# Fitting a minibinder to a bacterial NYN domain

On the mostly helical surface considered here, part of a bacterial NYN domain-containing protein, nonpolar side chains lie among acidic and basic ones. A binder has to cover the nonpolar atoms without crowding them, while leaving each nearby charge a partner or access to water. All the structures and binding effects below come from models, and none is an experimental finding.

Target sequence: MKNLAFVDGQNLYLGTMQNNWKADHSKLRVYLKDKYNAIEAYYFLGYVSEDQQTLYNSLQKAGFIVSFKEHNKELLAKKKGNVDTDIVFEAMKTLIENKDFDRIVLVSGDGDYKKLVDYLISKDKFEKILFPNKEFASSLYKSLGSEYYDYLDNVKTHIEHK

Starting design, a 93-residue minibinder: GRRRRRRLRRRFRRFLRRLRRRSSGRVFKNRRDRELFERMLDGLEDEVDKIVEKAEEEDDDDDEDDGESVPDKIVDAFAKYGDKIEEILRRNQ

Computed backbone of the complex, before any changes:
């Protein structure tokens, strides 16, 4: 089985921080490989800044393919850090390019991916959406059936950063 | 913002150029498949350009009452044209 994982970095960070923990990048990467057969894992960041260089290095060393929007600081005092359009673009591109993969794993609780997820299911190309936080997970995903989602809360002790 | 969407448009156009280059180096079984492939690519490009252009015009937090988010519009555009593009590429491997 050869899956691809797409990680919404801000949603993951905010969701776990609400519950006072952070994912260890290496442990998360291993978890995605071992549990979900992710042969590649893409990690999407909102913006690039000098303050985040340690973060980028950690993600690359953990084995993520890091994708980010812009090197210029787009002042975004309140940018939503919203990478959902970027993730949708990249996921749909993998389908058109006929990449050699089986299914997609998504890490986010944001409801903005619901249409993407429905579409991927209709093409037999969706494995699971993993919610960083039960309280923040969009209720839109309840209609999927429980085989299509899980909660990172359930594996916190395996993937958390101390 | 506006610069984020210009970056997205540029990445999308680079992707389309890659697909078109693969088409020019590929032997299609017949002219109909090549013409249909190009027509579907043109349709996809046009739809995505409209979605991104409209989103740039609404950079000032305008909630237009058209009912769909930008990510959903992208899924719809790719589903409308992308299914046929993928099918044509697969049968002309």
């Amino acid at each position: 089985m050869k899956n691809l994982a797409f990680v919404d970095g801000q949603n993951l960070y905010l969701g776990t921080m609400q519950n006072n923990w952070k994912a260890d990048h290496s442990k998360l990467r291993v978890y995605l490989k071992d549990k979900y057969n992710a042969i590649e894992a893409y990690y999407f960041l909102g913006y690039v800044s000098e303050d985040q260089q340690t973060l980028y290095n950690s993600l690359q060393k953990a084995g993520f393919i890091v994708s980010f929007k812009e090197h210029n600081k787009e002042l975004l005092a309140k940018k939503k850090g919203n990478v959902d359009t970027d993730i949708v673009f990249e996921a749909m591109k993998t389908l058109i390019e006929n990449k050699d993969f089986d299914r997609i794993v998504l890490v986010s609780g944001d409801g903005d991916y619901k249409k993407l997820v429905d579409y991927l299911i209709s093409k037999d190309k969706f494995e699971k959406i993993l919610f960083p936080n039960k309280e923040f997970a969009s209720s839109l995903y309840k209609s999927l059936g429980s085989e299509y989602y899980d909660y990172l809360d359930n594996v916190k002790t395996h993937i958390e950063h101390k | 913002g506006r610069r984020r969407r210009r970056r997205l448009r540029r990445r999308f156009r680079r992707f389309l150029r890659r697909l078109r280059r693969r088409s020019s180096g590929r032997v299609f079984k017949n002219r109909r498949d090549r013409e249909l492939f190009e027509r579907m690519l043109d349709g996809l490009e046009d739809e995505v350009d409209k979605i991104v252009e409209k989103a740039e015009e609404e950079d000032d937090d305008d909630d237009e009452d058209d009912g769909e988010s930008v990510p959903d519009k992208i899924v719809d555009a790719f589903a409308k044209y992308g299914d046929k593009i993928e099918e044509i590429l697969r049968r002309n491997q």

The binder meets the target mainly through helices 1 and 3. Each trial makes two replacements in the running best and is compared with it, so neither replacement can take sole credit or blame.

## Helix 1 and the surroundings of the target's I96

What follows from R4Q and F15M, both in helix 1? Computed binding is about the same, and the starting design remains the running best. Glutamine still lies against the target's K69 but removes the pairing of two positive charges. Methionine keeps the phenylalanine's contact with the target's K93, trading I96 and E97 for F89. Relief of repulsion may offset lost packing, or neither may matter much.

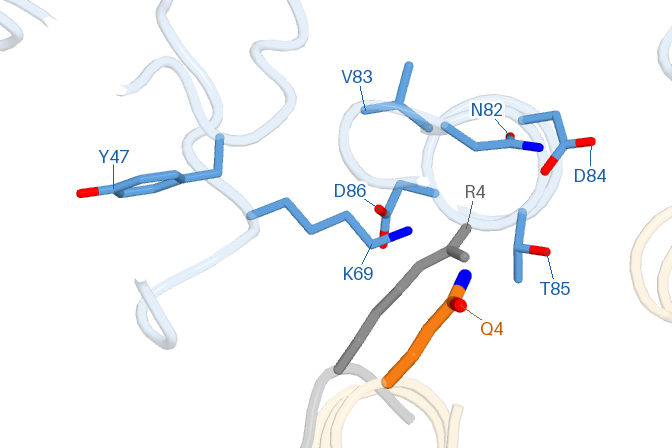
R4Q near the target's K69 and its N82 to D86 stretch, with the old side chain gray, the new one orange and target residues blue. These views use one predicted model apiece and draw its polar contacts as dashes; the text goes by what most predictions agree on, which may be fewer bonds.

How does the design respond to L19Q in helix 1 and G82H in helix 3? Predicted affinity increases, and both replacements are carried forward. Glycine hardly reaches the target's I96, whereas histidine fits against its L95, I96, Y119 and K123 and hydrogen bonds to Y119. A ring that offers both a flat face and polar nitrogens plausibly suits this mixed patch. Q19 exchanges leucine's glancing contact with the target's I96 for packing on E97, and the binder's E86 gains a salt bridge to the target's K123.

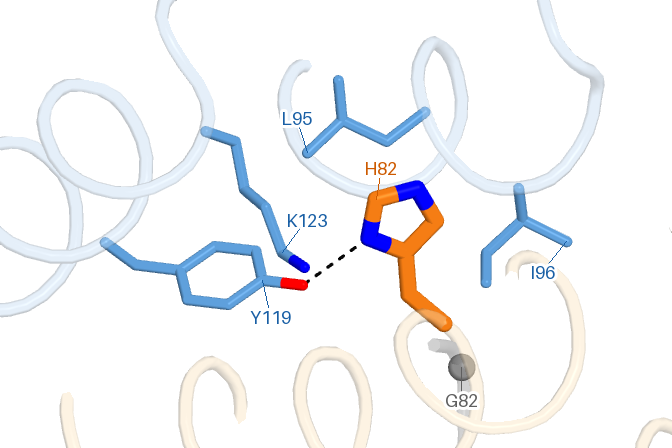
G82H with the target's L95, I96, Y119 and K123.

What happens with L44M in helix 2 and H82A in helix 3? The result is a poorer predicted binder, so neither is kept. Methionine rests on the target's I96 just as leucine does. Alanine also touches I96, but gives up the target's L95, Y119 and K123, along with the hydrogen bond. Taken with the previous trial, this suggests that position 82 benefits from a side chain able to span the patch.

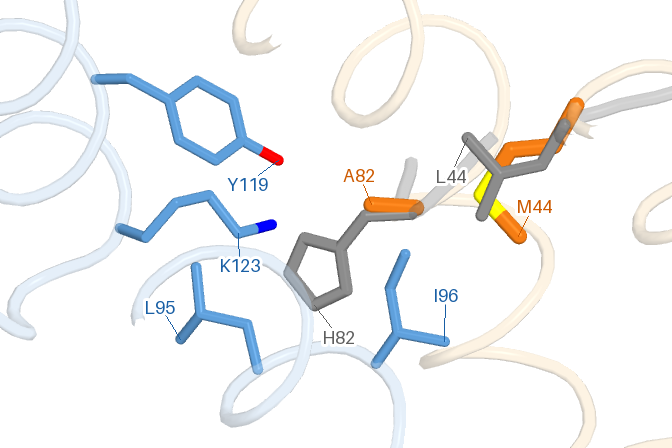
H82A and L44M with the target's L95, I96, Y119 and K123.

## The faces of helices 1 and 3

Where do V75W and D83L, both in helix 3, take the design? Computed binding goes down sharply, and the pair is dropped. Valine sits among the target's V88, K115 and L116, but the binder moves and tryptophan ends up on a different patch, formed by L14, G15 and F136. The indole is probably too large for the original space. Leucine also cannot make the hydrogen bond to the target's Y119 or the salt bridge to K123 that aspartate supplies.

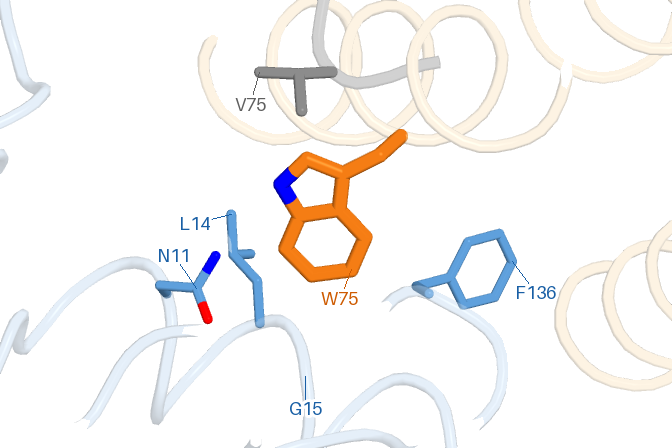
V75W near the target's L14, G15 and F136, with the old binder laid onto the new pose.

What is the effect of L8G and R11F in helix 1? This variant is predicted to bind more weakly and is set aside. Glycine loses leucine's packing on the target's F89, and its flexibility tends to destabilize helices. Phenylalanine gives up arginine's salt bridge to the target's E90 and only brushes E70. The binder shifts position, perhaps because a nonpolar and a charged anchor disappear together.

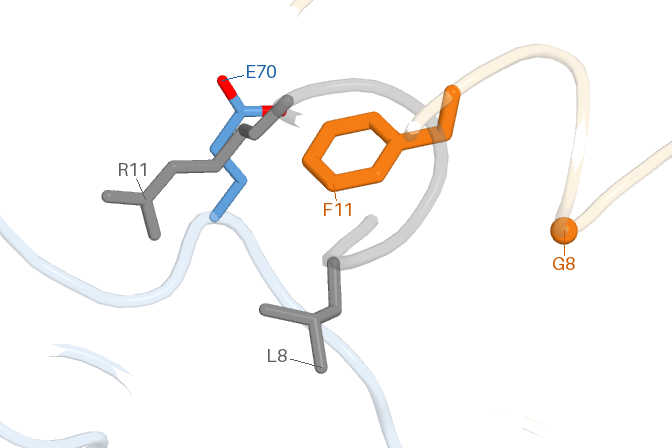
R11F and L8G with the target's E70, the old binder laid onto the new pose.

How do L41I in helix 2 and V75I in helix 3 fare? Predicted affinity decreases, leaving the running best in place. Position 41 loses its faint contact with the target's I96. Isoleucine at 75 keeps all of valine's partners and adds the target's Y119, while the binder's Q19 and L44 come away from the target. The local contacts do not explain the decline, although enlarging this side chain may push the helix out of its preferred seat.

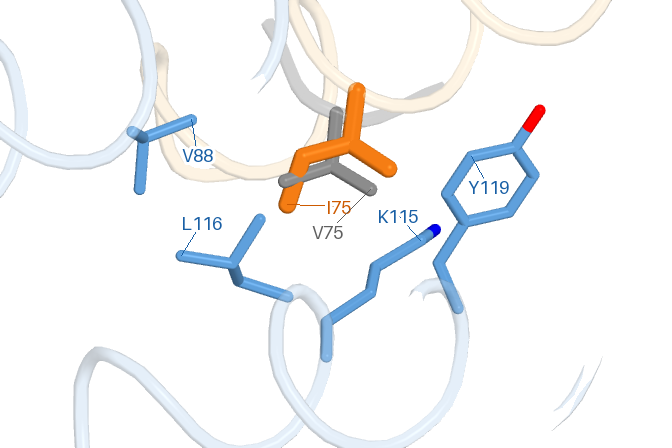
V75I among the target's V88, K115, L116 and Y119.

What comes of F12E in helix 1 and F78M in helix 3? Computed binding is essentially unchanged, and neither is adopted. Methionine reaches the same target residues as phenylalanine, namely F89, M92, K93 and I96, so position 78 does not seem to need an aromatic ring. Glutamate at 12 leaves the target's F89. The binder settles differently, however, bringing its E45 onto F89 and its R26 into a hydrogen bond with the target's E97 backbone, which may compensate.

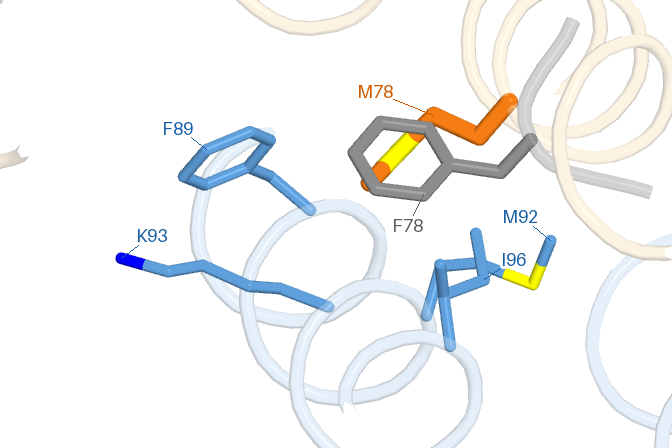
F78M with the target's F89, M92, K93 and I96.

What if L41I in helix 2 is paired with P71Y in helix 3? The design becomes a far poorer predicted binder and is discarded. I41 again has no stable contact with the target. Proline lies against the target's D84 and T85, whereas tyrosine keeps only D84 and the binding arrangement changes. Proline is compact and suits the first turn of a helix, so a large ring here may disturb both backbone and fit.

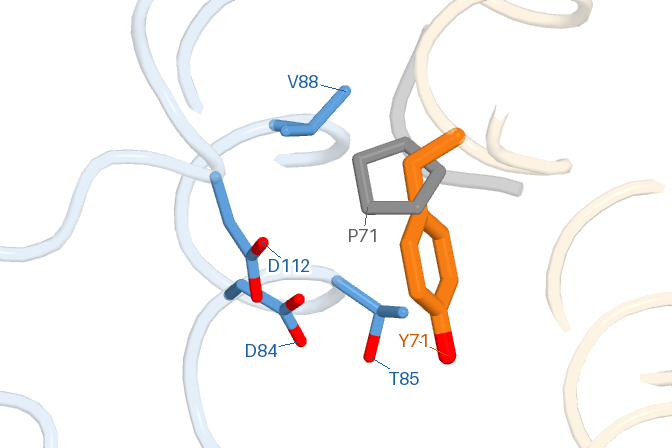
P71Y near the target's D84, T85, V88 and D112.

How does helix 3 respond to P71H and A79F? Predicted affinity decreases steeply, and the running best stands. The original proline touches the target's D84 and T85, and the alanine touches Y119. The variant has no reliably modelled placement, so its new contacts cannot be read. Crowding is a reasonable guess, since two small residues on the binding face become rings.

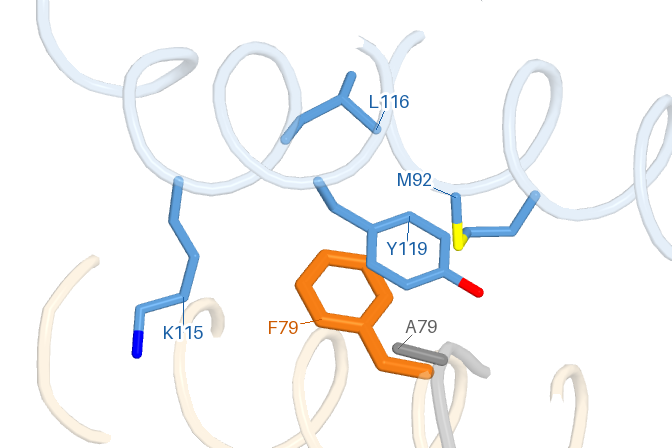
A79F with the target's M92, K115, L116 and Y119.

## The charged borders

What do R7Y in helix 1 and D76N in helix 3 change? Computed binding stays about level, so the pair is not retained. R7 has no lasting target contact in the running best, while tyrosine hydrogen bonds to the backbone of the target's F68. Asparagine stays against the target's K115 but, being neutral, loses aspartate's salt bridge. The gain and the loss may cancel, or both may be small at these borders.

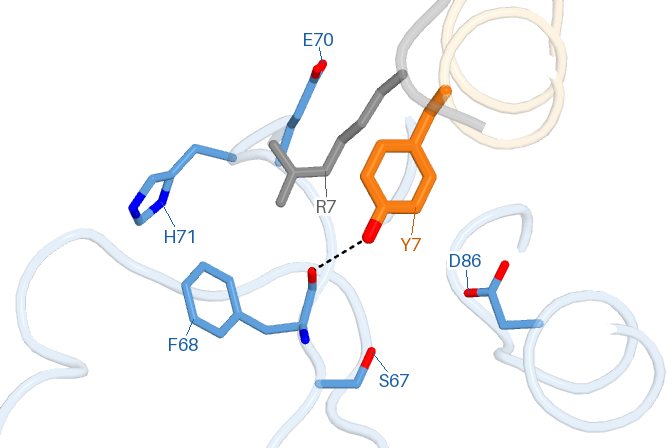
R7Y near the target's F68, E70 and H71.

What about R7E in helix 1 with A79D in helix 3? Computed binding goes down, and both are left behind. Glutamate places a negative charge beside the target's E70. Aspartate still contacts the target's Y119, but puts a charge where a methyl group was, and the binder's D83 loses its hydrogen bond to that tyrosine. Repulsion at one site and the cost of shielding a carboxylate from water at the other are both plausible causes.

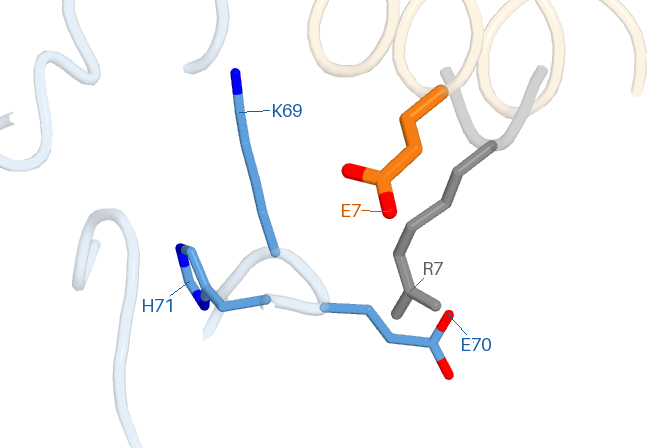
R7E beside the target's K69, E70 and H71.

What results from D72E and E86D, which lengthen one acid in helix 3 and shorten another? Predicted affinity is much as before, and the running best is unchanged. E72 keeps aspartate's contact with the target's K115 but approaches the like charge of D112. The shorter acid at binder position 86 loses the salt bridge to the target's K123, so that bridge appears dispensable here. New bridges from the binder's R11 and R18 to the target's D86 and E97 may make up the difference.

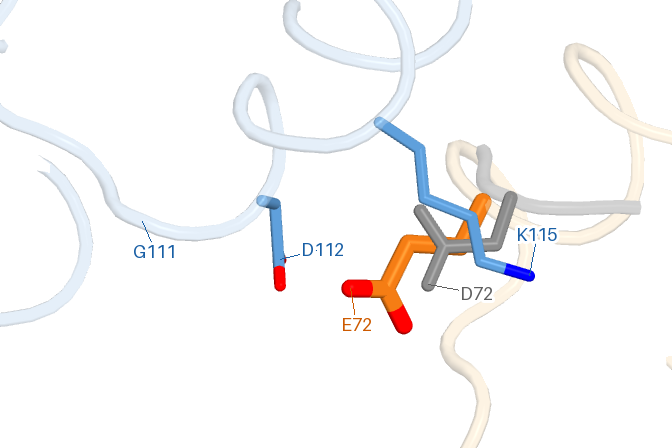
D72E near the target's G111, D112 and K115.

How do L8R in helix 1 and E86M in helix 3 work out? The variant is predicted to bind more weakly and goes no further. Arginine gives up leucine's packing on the target's F89 and brings a positive charge near K69. Methionine exchanges the salt bridge to the target's K123 for contact with I96 and N98. Since aspartate at 86 also loses that bridge without an overall penalty, position 8 or the complete removal of the acid is the likelier cause.

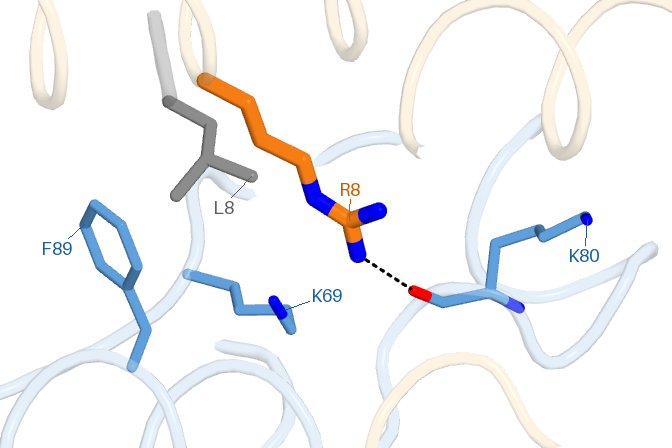
L8R with the target's K69, K80 and F89.

## The helical face around the target's M92

What is the outcome of F15T in helix 1 and F78W in helix 3? Computed binding goes down a long way, and neither is kept. Threonine touches the target's F89 and K93 but lacks phenylalanine's reach to I96 and E97. Tryptophan keeps the target's F89, M92, K93 and I96 as partners, yet the binder is displaced. Methionine at 15 loses the same contacts without an overall penalty, so suspicion falls on tryptophan's bulk or on threonine, which is short, polar and a poor helix former.

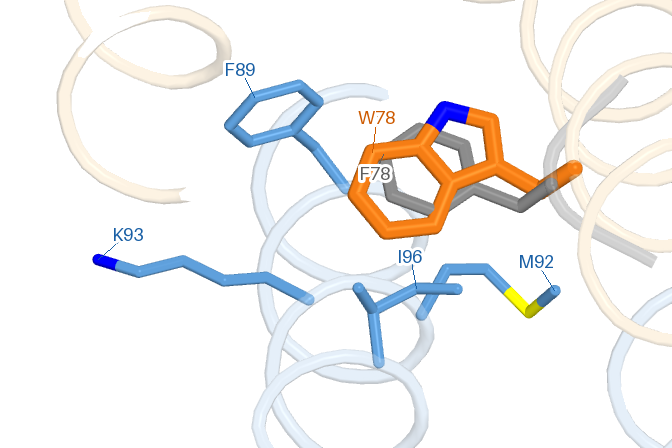
F78W against the target's F89, M92, K93 and I96.

What happens with E57P in a loop and F78L in helix 3? The design is predicted to bind more tightly and becomes the running best. Leucine keeps the target's M92 and I96 while letting go of F89 and K93. The binder's Y81 now reaches the target's I96, and its R7 and R11 engage E70 and D86. A smaller side chain may let the helices seat better, consistent with the methionine and tryptophan trials. Neither residue at 57 has a steady target contact, though proline could help by stiffening the loop.

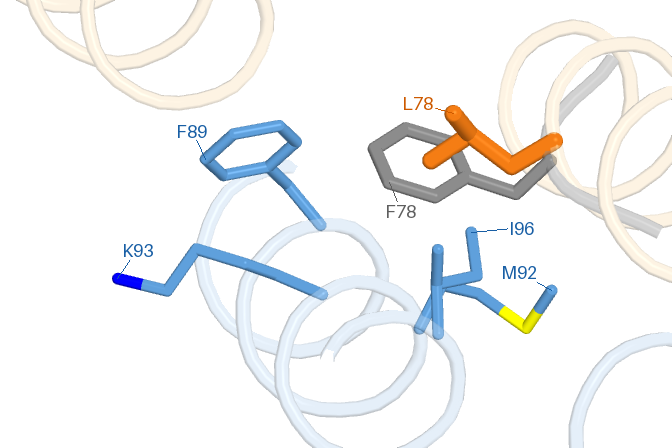
F78L with the target's F89, M92, K93 and I96.

## The binder's N-terminal end and loop

How do R7H in helix 1 and D60S in the loop affect the design? Computed binding hardly moves, and neither is taken up. Histidine gives up arginine's packing on the target's E70 and only grazes F68 and K69. Position 60 makes no stable target contact either way. Position 7 thus appears tolerant, with only the glutamate variant accompanying a decline.

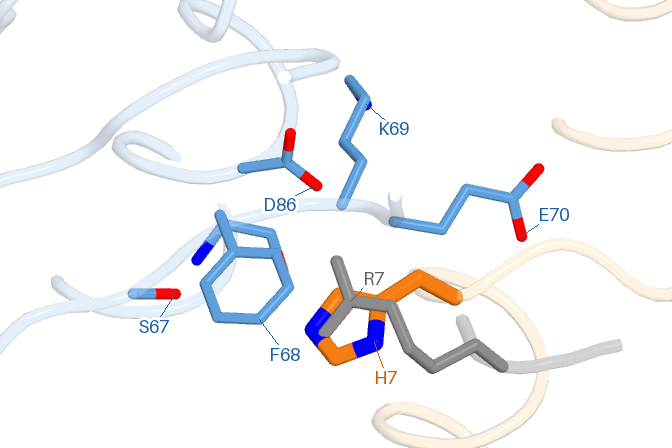
R7H near the target's F68, K69 and E70.

What follows from R3K in helix 1 and E86L in helix 3? Predicted affinity decreases greatly, so the running best holds. Lysine preserves the charge but loses arginine's contact with the target's E70, just skimming N72. Leucine loses the salt bridge to the target's K123. Both nonpolar replacements at 86 accompany declines while aspartate does not, which hints that an acid is useful there even without the bridge. The contacts alone do not explain so large a drop.

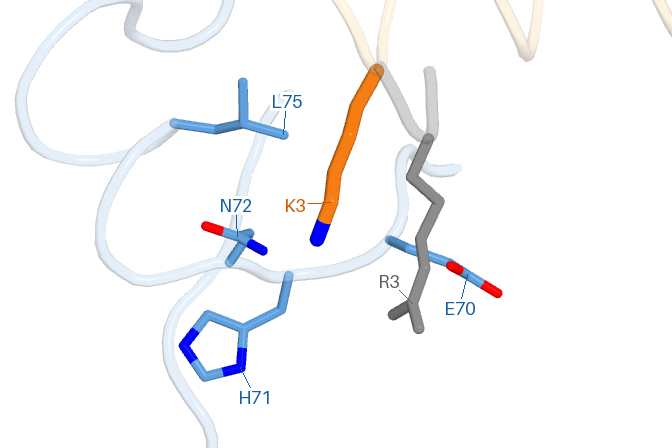
R3K near the target's E70, H71, N72 and L75.

What comes of Q19A in helix 1 and E58K in the loop? This is a much poorer predicted binder, and it is not carried forward. Q19 only lightly touches the target's I96 and E97, and E58 only lightly touches K80. Both contacts vanish, as does packing by the binder's R7, V75 and Y81 on the target's E70, V88 and I96, respectively. Reversing a charge near a target lysine may contribute, but such faint direct contacts leave the size of the effect unexplained.

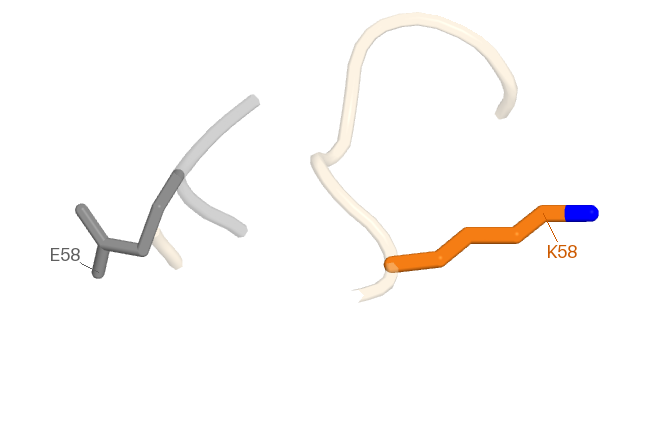
E58K, with the old binder laid onto the new pose and no target residue close enough to be drawn.

## What this target wants from a binder

The best design overall carries L19Q, E57P, F78L and G82H. It is a better predicted binder than the start, and its interface is modelled with confidence.

Final design: GRRRRRRLRRRFRRFLRRQRRRSSGRVFKNRRDRELFERMLDGLEDEVDKIVEKAEPEDDDDDEDDGESVPDKIVDALAKYHDKIEEILRRNQ

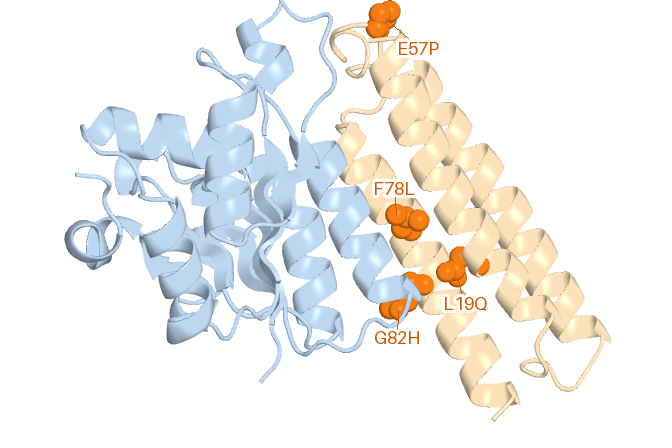
The whole final complex, with the target pale blue, the binder pale orange and side chains that differ from the start as orange spheres.

The predictions favor compact side chains along the binder's helix 3: proline at 71 against the target's D84, valine at 75 among V88, K115 and L116, leucine at 78 on M92 and I96, and alanine at 79 against Y119. Position 82 appears to reward more reach, with histidine covering the target's L95 and I96 and hydrogen bonding to Y119. In helix 1, the binder's F12 and F15 cover the target's F89, and a sizeable nonpolar residue at 15 is favored, while 12 seems more forgiving.

Around this core, the models favor complementary charges. The binder's R11 and R18 pair with the target's D86, E90 and E97, its E68 and D76 with K115, and its D83 and E86 with K123, although not every bridge appears essential.

Because every replacement is tested in a pair, the warnings remain inferences. The predictions argue against rings at binder positions 71 and 79, a larger residue at 75, tryptophan at 78, acids at 7 and 79, and nonpolar residues at 83 and 86. They also favor leaving R3, L8, Q19 and E58 in place.